The target was a DUF4440 domain-containing protein from Methylophilaceae: MTNSDFNAVATQLNQAWDAAFNVKDHAQVVSFYDDEATVLPAGAGQVNGKDALLTFWQGAIASGIVDHKLELIHAEADGNLAFQRGHWSAAVVNAEGQRQSFSGNVHLLYRKQADGNWKLLSHIWN

The starting binder was a 125-residue nanobody: QVQLQESGGGLVQAGGSLRLSCAASGGTLSNYPIGWFRQAPGKEREFVAASSWSGSSTYYADSVRGRFTISRDNAKNTVYLEMNSLKPEDTAVYYCAAGAQLLGDPRLLANYNFWGQGTQVTVSS

Computed backbone of the complex, before any changes:
């Protein structure tokens, strides 16, 4: 797969991930992850495996994070592995109705599944 | 939405100790960074202490470092503020607050979305 081909795939994966998060469907969010996935949150310990990922993403939604967006900068695939570098952004609305925005850099590693779909194996941001 | 209730306040002589509790309902406290803030009469609410959602990082205002300790008990869905060597200047209403997992600077009250009703601490000389 050429580099330009995976940029389109990563863009579609970003849109699907964002849509699931933004409708507050944490189970759908976790469905994008490989069974052996690790999430590496900024300022916290790592989250390993699907059961922990369910708890983590449910917590992120429950804590009030909204308007999540992944923006692709660059993506490449080689064989059954691929990566993206990108930016993420999100917001929180506090109890007084004030909106606060957050953003940072994100790196996503994917593994190709037996059915040909790509799943997240590693997800880190700052 | 998570709802927070502080307890453990009261009257104590200078040099004494209190432990404040912040109990949650409608949510699980391990999903949230938690901060303690205080407000004396006529003053702005100010940062006291905070704990990241995992508990791996803790933060203290300089005025309380070494005297106060924040801790978590996930089995009881509760966060504590242990206050030792209390001074009259510690007299205030103490609030616990919960933020989002992507919390920015933990010392800024604007980064916290859910607040308790407060508990009064009075330190007499």
């Amino acid at each position: 797969m050429t580099n330009s081909d995976f940029n389109a795939v990563a863009t579609q994966l970003n849109q699907a991930w964002d849509a699931a998060f933004n409708v507050k469907d944490h189970a759908q969010v976790v469905s994008f992850y490989d069974d052996e996935a690790t999430v590496l949150p900024a300022g916290a310990g790592q989250v390993n495996g699907k059961d922990a990922l369910l708890t983590f993403w449910q917590g992120a939604i429950a804590s009030g994070i909204v308007d999540h967006k992944l923006e692709l900068i660059h993506a490449e695939a080689d064989g059954n592995l691929a990566f993206q570098r990108g930016h993420w952004s999100a917001a929180v609305v506090n109890a007084e109705g004030q909106r606060q925005s957050f953003s940072g850099n994100v790196h996503l590693l994917y593994r190709k599944q037996a059915d040909g779909n790509w799943k997240l194996l590693s997800h880190i941001w700052n | 939405q998570v709802q927070l209730q502080e307890s453990g306040g009261g009257l104590v002589q200078a040099g004494g100790s209190l432990r404040l509790s912040c109990a949650a309902s409608g949510g699980t406290l391990s999903n949230y960074p938690i901060g303690w803030f205080r407000q004396a009469p006529g003053k702005e609410r100010e940062f006291v202490a905070a704990s990241s959602w995992s508990g791996s990082s803790t933060y203290y205002a300089d005025s309380v470092r070494g005297r106060f300790t924040i801790s978590r008990d996930n089995a009881k869905n509760t966060v504590y503020l242990e206050m030792n060597s209390l001074k009259p200047e510690d007299t205030a209403v103490y609030y616990c607050a919960a933020g989002a997992q992507l919390l920015g600077d933990p010392r800024l009250l604007a980064n916290y979305n859910f607040w308790g009703q407060g508990t009064q601490v009075t330190v007499s000389s």

The site combined a helical stretch (Phe56 to Ser63), strand residues including Trp88, Val92, Phe102 and Trp125, and loops bearing Pro41 to Gly45 and Ile65. At the outset, the nanobody's CDR1 and CDR2 lay against the helix, while CDR3 reached both helix and strands. Numbering runs sequentially along each chain, not by an antibody scheme.

All structures and outcomes here were computed, and none was measured. Each variant was compared with the template, the best design up to that point.

## Positions 31 and 53

Glycine in place of Asn31 (CDR1), with leucine in place of Trp53 (CDR2), gave a predicted loss. The original residues had rested on the target's Gly59 and Phe56, respectively. The variant could not be docked reliably, so lost helix packing is only a possible explanation.

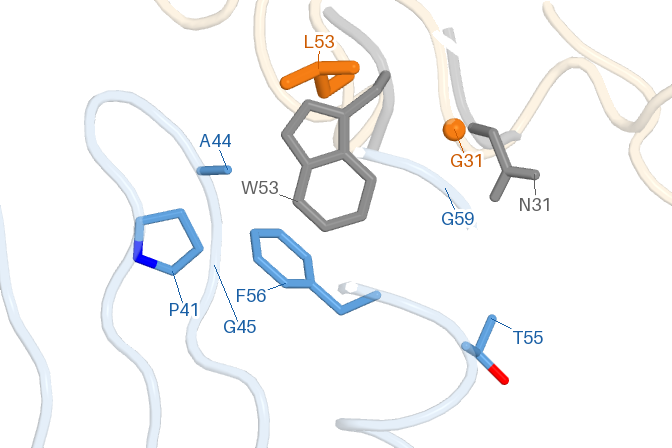
Gly31 and Leu53, overlaid on the earlier pose near target Phe56 and Gly59, with old side chains gray, new ones orange and target residues blue. The close-ups each come from a single predicted structure, whose polar contacts are dashed; the description keeps to bonds found in a majority of the models.

## Positions 56 and 103

Aspartate in place of Ser56 (CDR2) and arginine in place of Leu103 (CDR3) brought a large predicted gain and became the template. Leu103 had only grazed the target's Phe102, whereas the longer arginine lay against it, and binder Leu102 now reached target Phe56. Asp56 made no lasting contact, though neither substitution was tested alone.

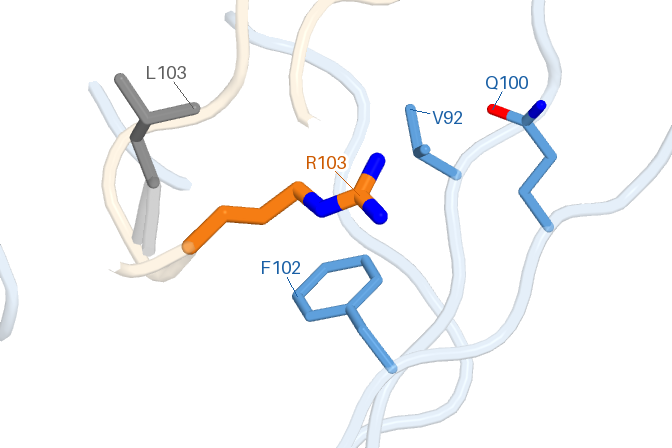
Arginine in place of Leu103 near target Gln100 and Phe102, with the earlier binder overlaid on the variant's pose.

## Positions 57 and 113

With arginine in place of Ser57 (CDR2) and alanine in place of Asn113 (CDR3), predicted affinity was higher, and both were kept. Arg57 packed against target Ala44, while binder Asp56 took over serine's hydrogen bond to the target's Gly45 backbone. Position 113 shifted from target Val92 to Asn94. CDR2 thus added packing without giving up a polar anchor, which may have helped.

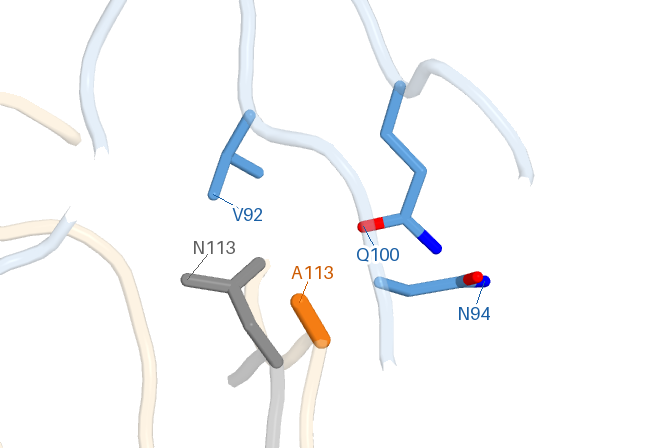
Alanine in place of Asn113, beside target Val92 and Asn94.

## Positions 101 and 102

Leucine in place of Gln101 and alanine in place of Leu102, both in CDR3, were predicted to be severely damaging. Leu101 still covered the helix but could not reproduce glutamine's hydrogen bond to the target's Ala60 backbone. Ala102 kept target Trp88 and Trp125 while losing Phe56, Trp57, Ala60 and Ile65. Losing an anchor and hydrophobic bulk together may have been too much.

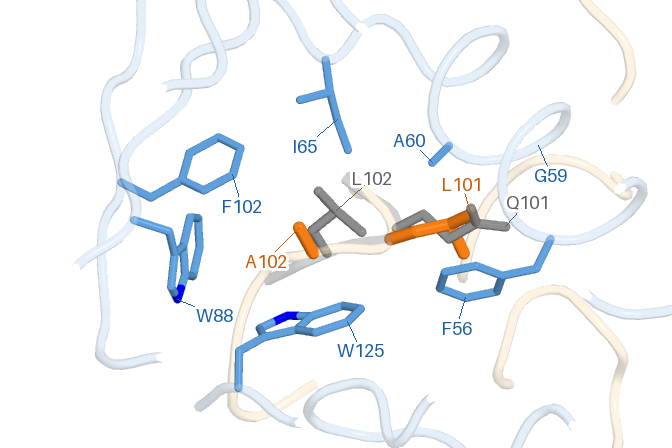
Leu101 and Ala102 among target Phe56, Ala60, Trp88 and Trp125.

## Positions 101 and 110

Leucine in place of Gln101, this time with glutamate in place of Ala110 (CDR3), produced a large predicted loss. The bond to target Ala60 vanished again, and binder residues 101 and 102 both left target Phe56. Glu110 merely brushed the target's Gln100 and Phe102, apparently offering little compensation.

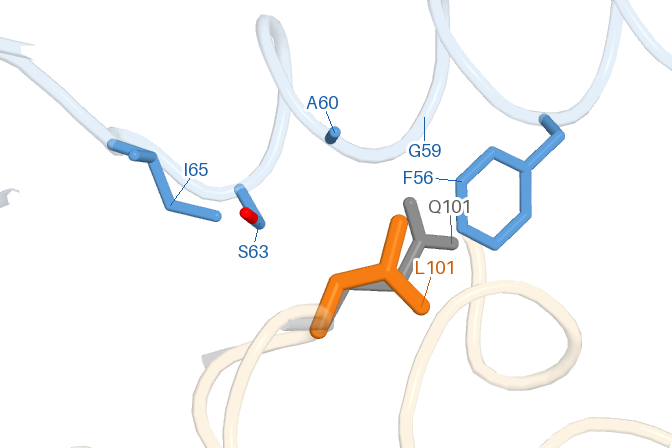
Leucine in place of Gln101, facing target Phe56, Gly59 and Ala60.

## Positions 100 and 114

A CDR3 variant with proline in place of Ala100 and leucine in place of Phe114 was far inferior by the score. Proline added contact with target Val92, but leucine retained only Asn94 of the Val92, Asn94 and Ala95 patch the ring had covered. Binder Gln1 also lost its hydrogen bonds to the target's Val93 and Asn94 backbone, suggesting that this edge had loosened.

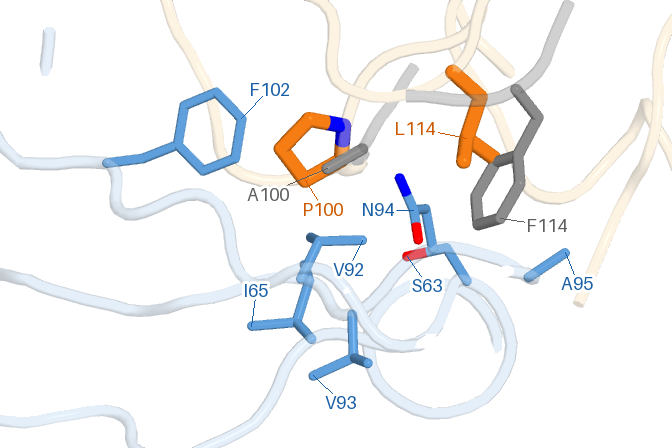
Pro100 and Leu114 with target Ile65, Val92 and Asn94.

## Positions 102 and 113

Phenylalanine in place of Leu102, together with histidine in place of Ala113, was predicted to diminish binding. The phenylalanine reached further, to target residues including Phe21 and His68, and histidine hydrogen-bonded to target Gln100. Yet position 102 left target Phe56, and binder Gln101 lost its bond to Ala60. The added bulk may have displaced CDR3 from the helix.

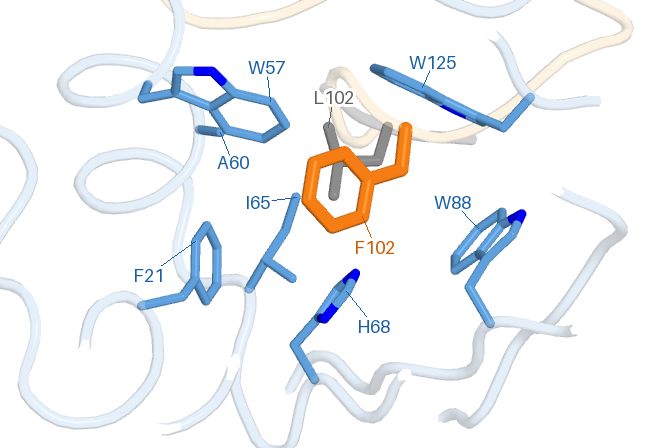
Phenylalanine in place of Leu102, among target Phe21, His68, Trp88 and Trp125.

## Positions 53 and 110

Tyrosine in place of Trp53 and glutamate in place of Ala110 were predicted to be advantageous, and the template took both. Tyrosine preserved the aromatic contact with target Phe56 and added Ala44, plausibly a better fit between helix and loop. Like the alanine before it, Glu110 had no persistent partner.

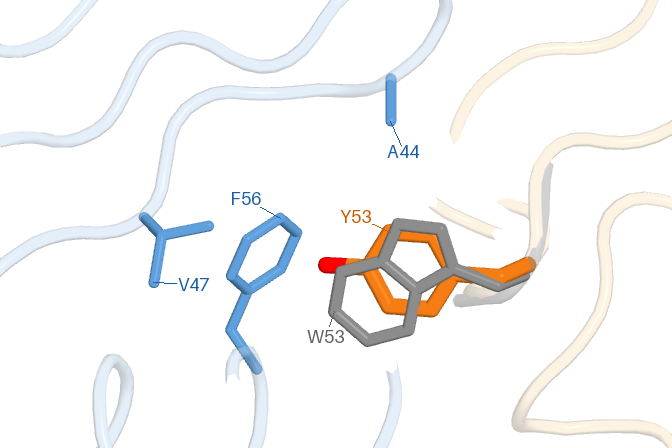
Tyrosine in place of Trp53, near target Ala44 and Phe56.

## Positions 54 and 102

Predicted affinity rose with asparagine in place of Ser54 (CDR2) and alanine in place of Leu102, so both carried forward. Position 54 made no stable contact either way. Alanine shed much of leucine's packing but held target Phe56 and the backbone hydrogen bond to Trp125. Meanwhile, binder Arg103 bonded to target Gln100 and binder Pro106 met Gly43. Perhaps the smaller residue let CDR3 resettle, now with Gln101 still present.

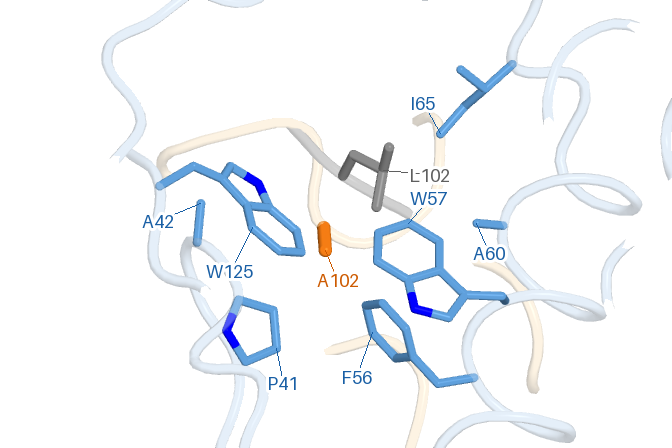
Alanine in place of Leu102, near target Phe56, Trp57 and Trp125.

## Position 101

On its own, leucine in place of Gln101 lowered predicted affinity. Glutamine had hydrogen-bonded to the backbone of target Phe56 and Ala60, and through its own backbone to Ser63. Leucine lost those bonds and the Gly59 contact, so in this template the amide appeared to secure CDR3 against the helix.

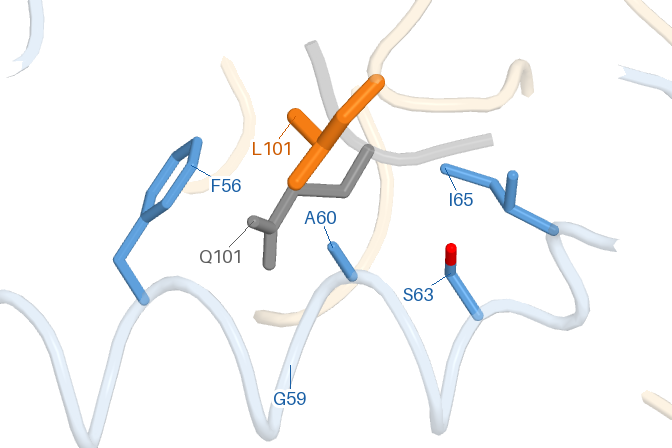
Leucine in place of Gln101, beside target Phe56, Ala60 and Ser63.

## Position 32

Phenylalanine in place of Tyr32 (CDR1) left predicted binding about the same and was not adopted. Either ring rested on target Ser63, suggesting the hydroxyl contributed little.

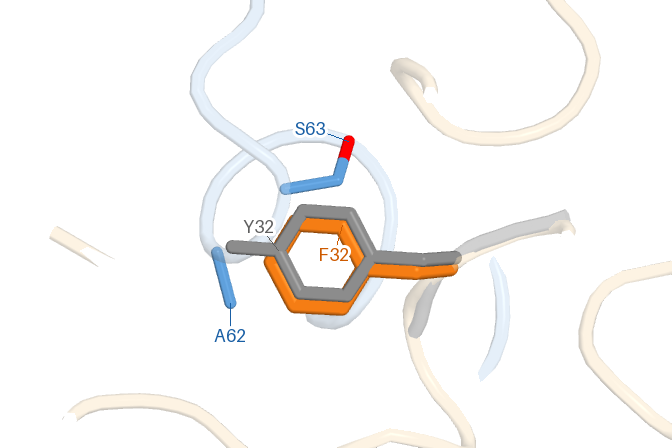
Phenylalanine in place of Tyr32, next to target Ala62 and Ser63.

## Positions 33, 101 and 103

Alanine in place of Pro33 (CDR1), leucine in place of Gln101 and leucine in place of Arg103 were together superior by the score and formed the next template. Position 33 remained without a regular partner. Leu101 lacked the amide's bonds but this time kept Gly59 and the backbone bond to Ser63 on the target. Leu103 gave up arginine's bond to target Gln100 and nestled among Ile65, Trp88 and Phe102, which it had not done in the starting design. That hydrophobic fit may have outweighed the lost bonds.

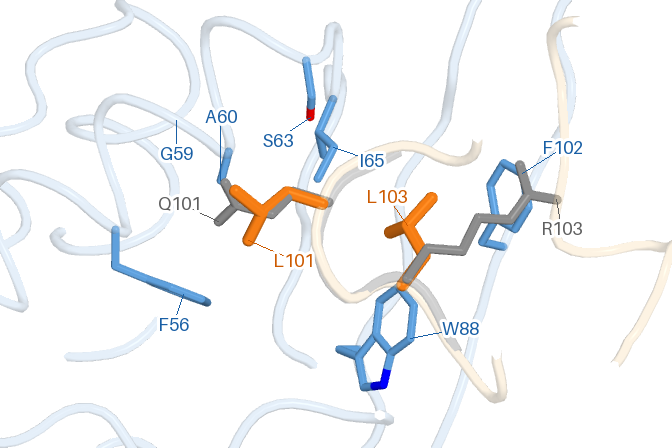
Leu101 and Leu103 with target Phe56, Ile65, Trp88 and Phe102.

## Position 32 again

In this template, phenylalanine in place of Tyr32 was predicted to be tolerated, with no real gain. Packing on target Ser63 was unchanged, and tyrosine stayed.

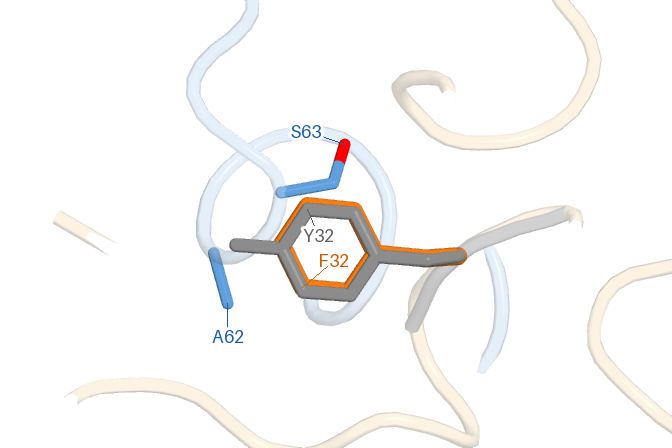
Phenylalanine in place of Tyr32, alongside target Ala62 and Ser63.

## Positions 101 and 102 again

Glycine in place of Leu101 and serine in place of Ala102 made little predicted difference and were not retained. Both positions lost their side-chain packing on the helix, but their backbone bonds to target Ser63 and Trp125 survived, and binder Tyr32 gained a bond to the Ser63 backbone. Here, backbone placement seemed to matter more than these side chains.

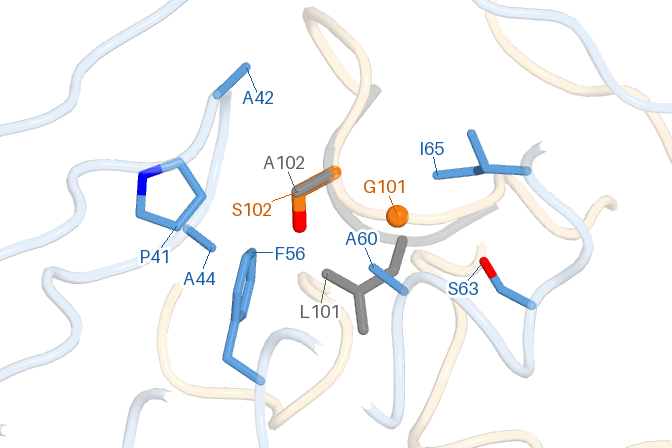
Gly101 and Ser102 near target Phe56, Ala60 and Ser63.

## Positions 101 and 103

A predicted loss followed phenylalanine in place of Leu101 and valine in place of Leu103. Each kept its predecessor's partners, but binder Ala100 came away from target Ser63, and Ala102 from Phe56. The altered shapes may have unseated their neighbours.

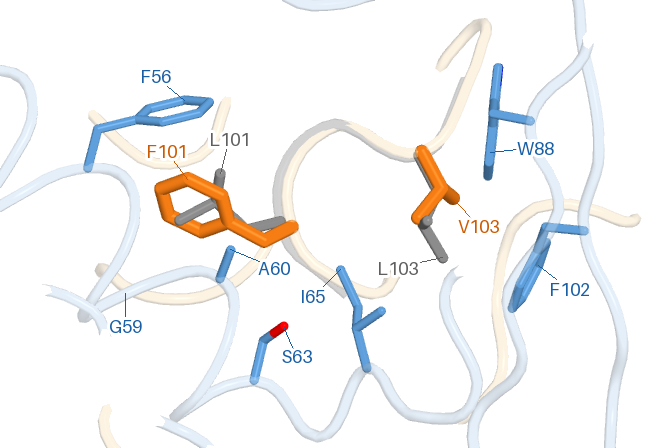
Phe101 and Val103 with target Phe56, Ile65, Trp88 and Phe102.

## Positions 34, 102 and 108

Methionine in place of Ile34 (CDR1), serine in place of Ala102 and proline in place of Leu108 (CDR3) were inferior by the score. Serine kept alanine's contacts, and the other two positions never engaged the target consistently. Binder Pro106 left target Gly43, but the contacts otherwise explain little.

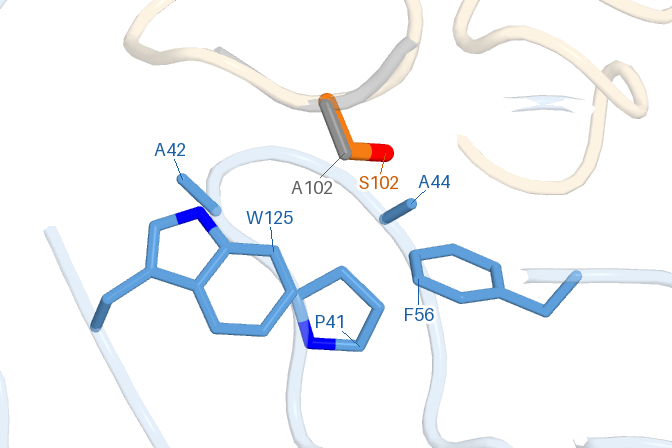
Serine in place of Ala102, near target Phe56 and Trp125.

## Position 99

Leucine in place of Gly99 (CDR3) was predicted to boost binding and entered the template. Neither residue held onto the target. Binder Tyr32 gained a hydrogen bond to the target's Ser63 backbone while Leu101 lost its own bond to Ser63. That exchange hardly explains the gain, though replacing a flexible glycine may have steadied the loop.

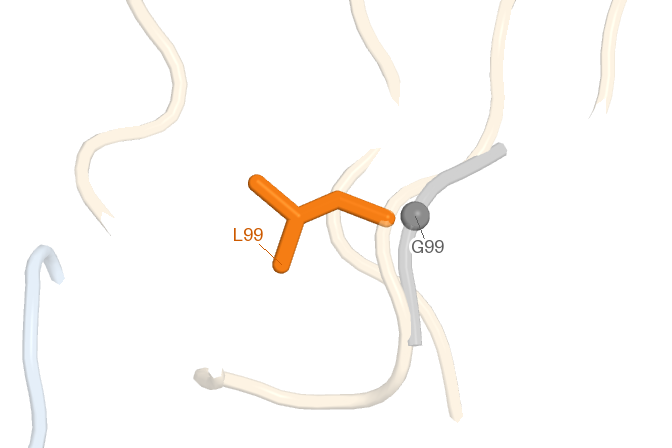
Leucine in place of Gly99, with no target residue near enough to be drawn.

## Positions 103 and 113

With glycine in place of both Leu103 and Ala113, predicted affinity was far lower. Gly103 made a backbone bond to target Trp125 but vacated Ile65, Trp88 and Phe102, while Gly113 scarcely reached Val92. Binder Gln1 and Tyr112 also lost hydrogen bonds. Stripped hydrophobic packing and a floppier loop are both plausible causes.

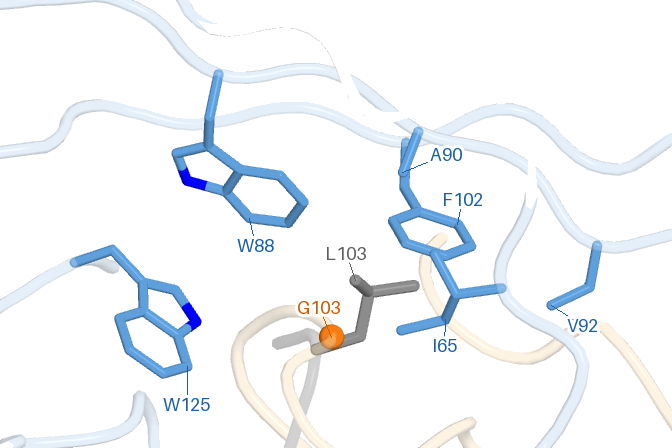
Glycine in place of Leu103, near target Ile65, Trp88 and Phe102.

## What the predictions favor

The best design overall was the Leu99 variant, far superior to the start by the score and with a confidently modelled interface: QVQLQESGGGLVQAGGSLRLSCAASGGTLSNYAIGWFRQAPGKEREFVAASSYNGDRTYYADSVRGRFTISRDNAKNTVYLEMNSLKPEDTAVYYCAALALALGDPRLLENYAFWGQGTQVTVSS

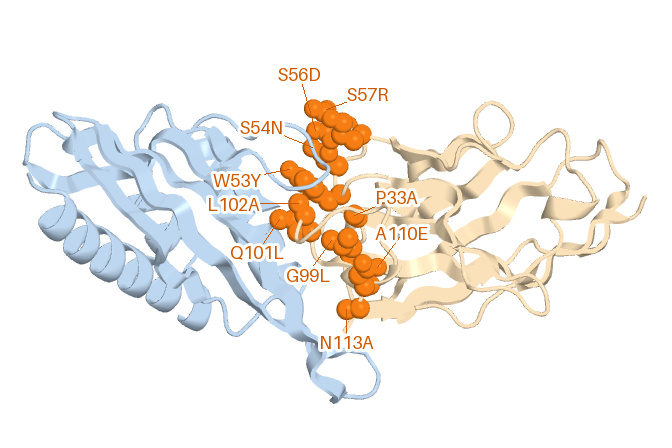
The final complex, with the target pale blue, the binder pale orange and side chains that differ from the start as orange spheres.

The predictions favor a CDR3 that spans the target's helix and strands. Binder position 103 suited leucine against target Ile65, Trp88 and Phe102, while a small residue at 102 sufficed to hold the backbone bond to Trp125. At 101, glutamine anchored the helix, and leucine succeeded only alongside Ala33 and Leu103. Behind the interface, leucine was preferred to glycine at 99.

Around that core, the models favor aromatic rings at binder positions 32 (on target Ser63), 53 (on Ala44 and Phe56) and 114 (on Val92 and Asn94), with alanine at 113. Binder Asp56 and Gln1 supplied hydrogen bonds to exposed target backbone.

The predictions argue against stripping 103 and 113 to glycine, enlarging 102 and 113 together, or combining proline at 100 with loss of the ring at 114. Most substitutions came in groups, so these preferences belong to their combinations, and the same side chain could fare differently once its neighbours had changed.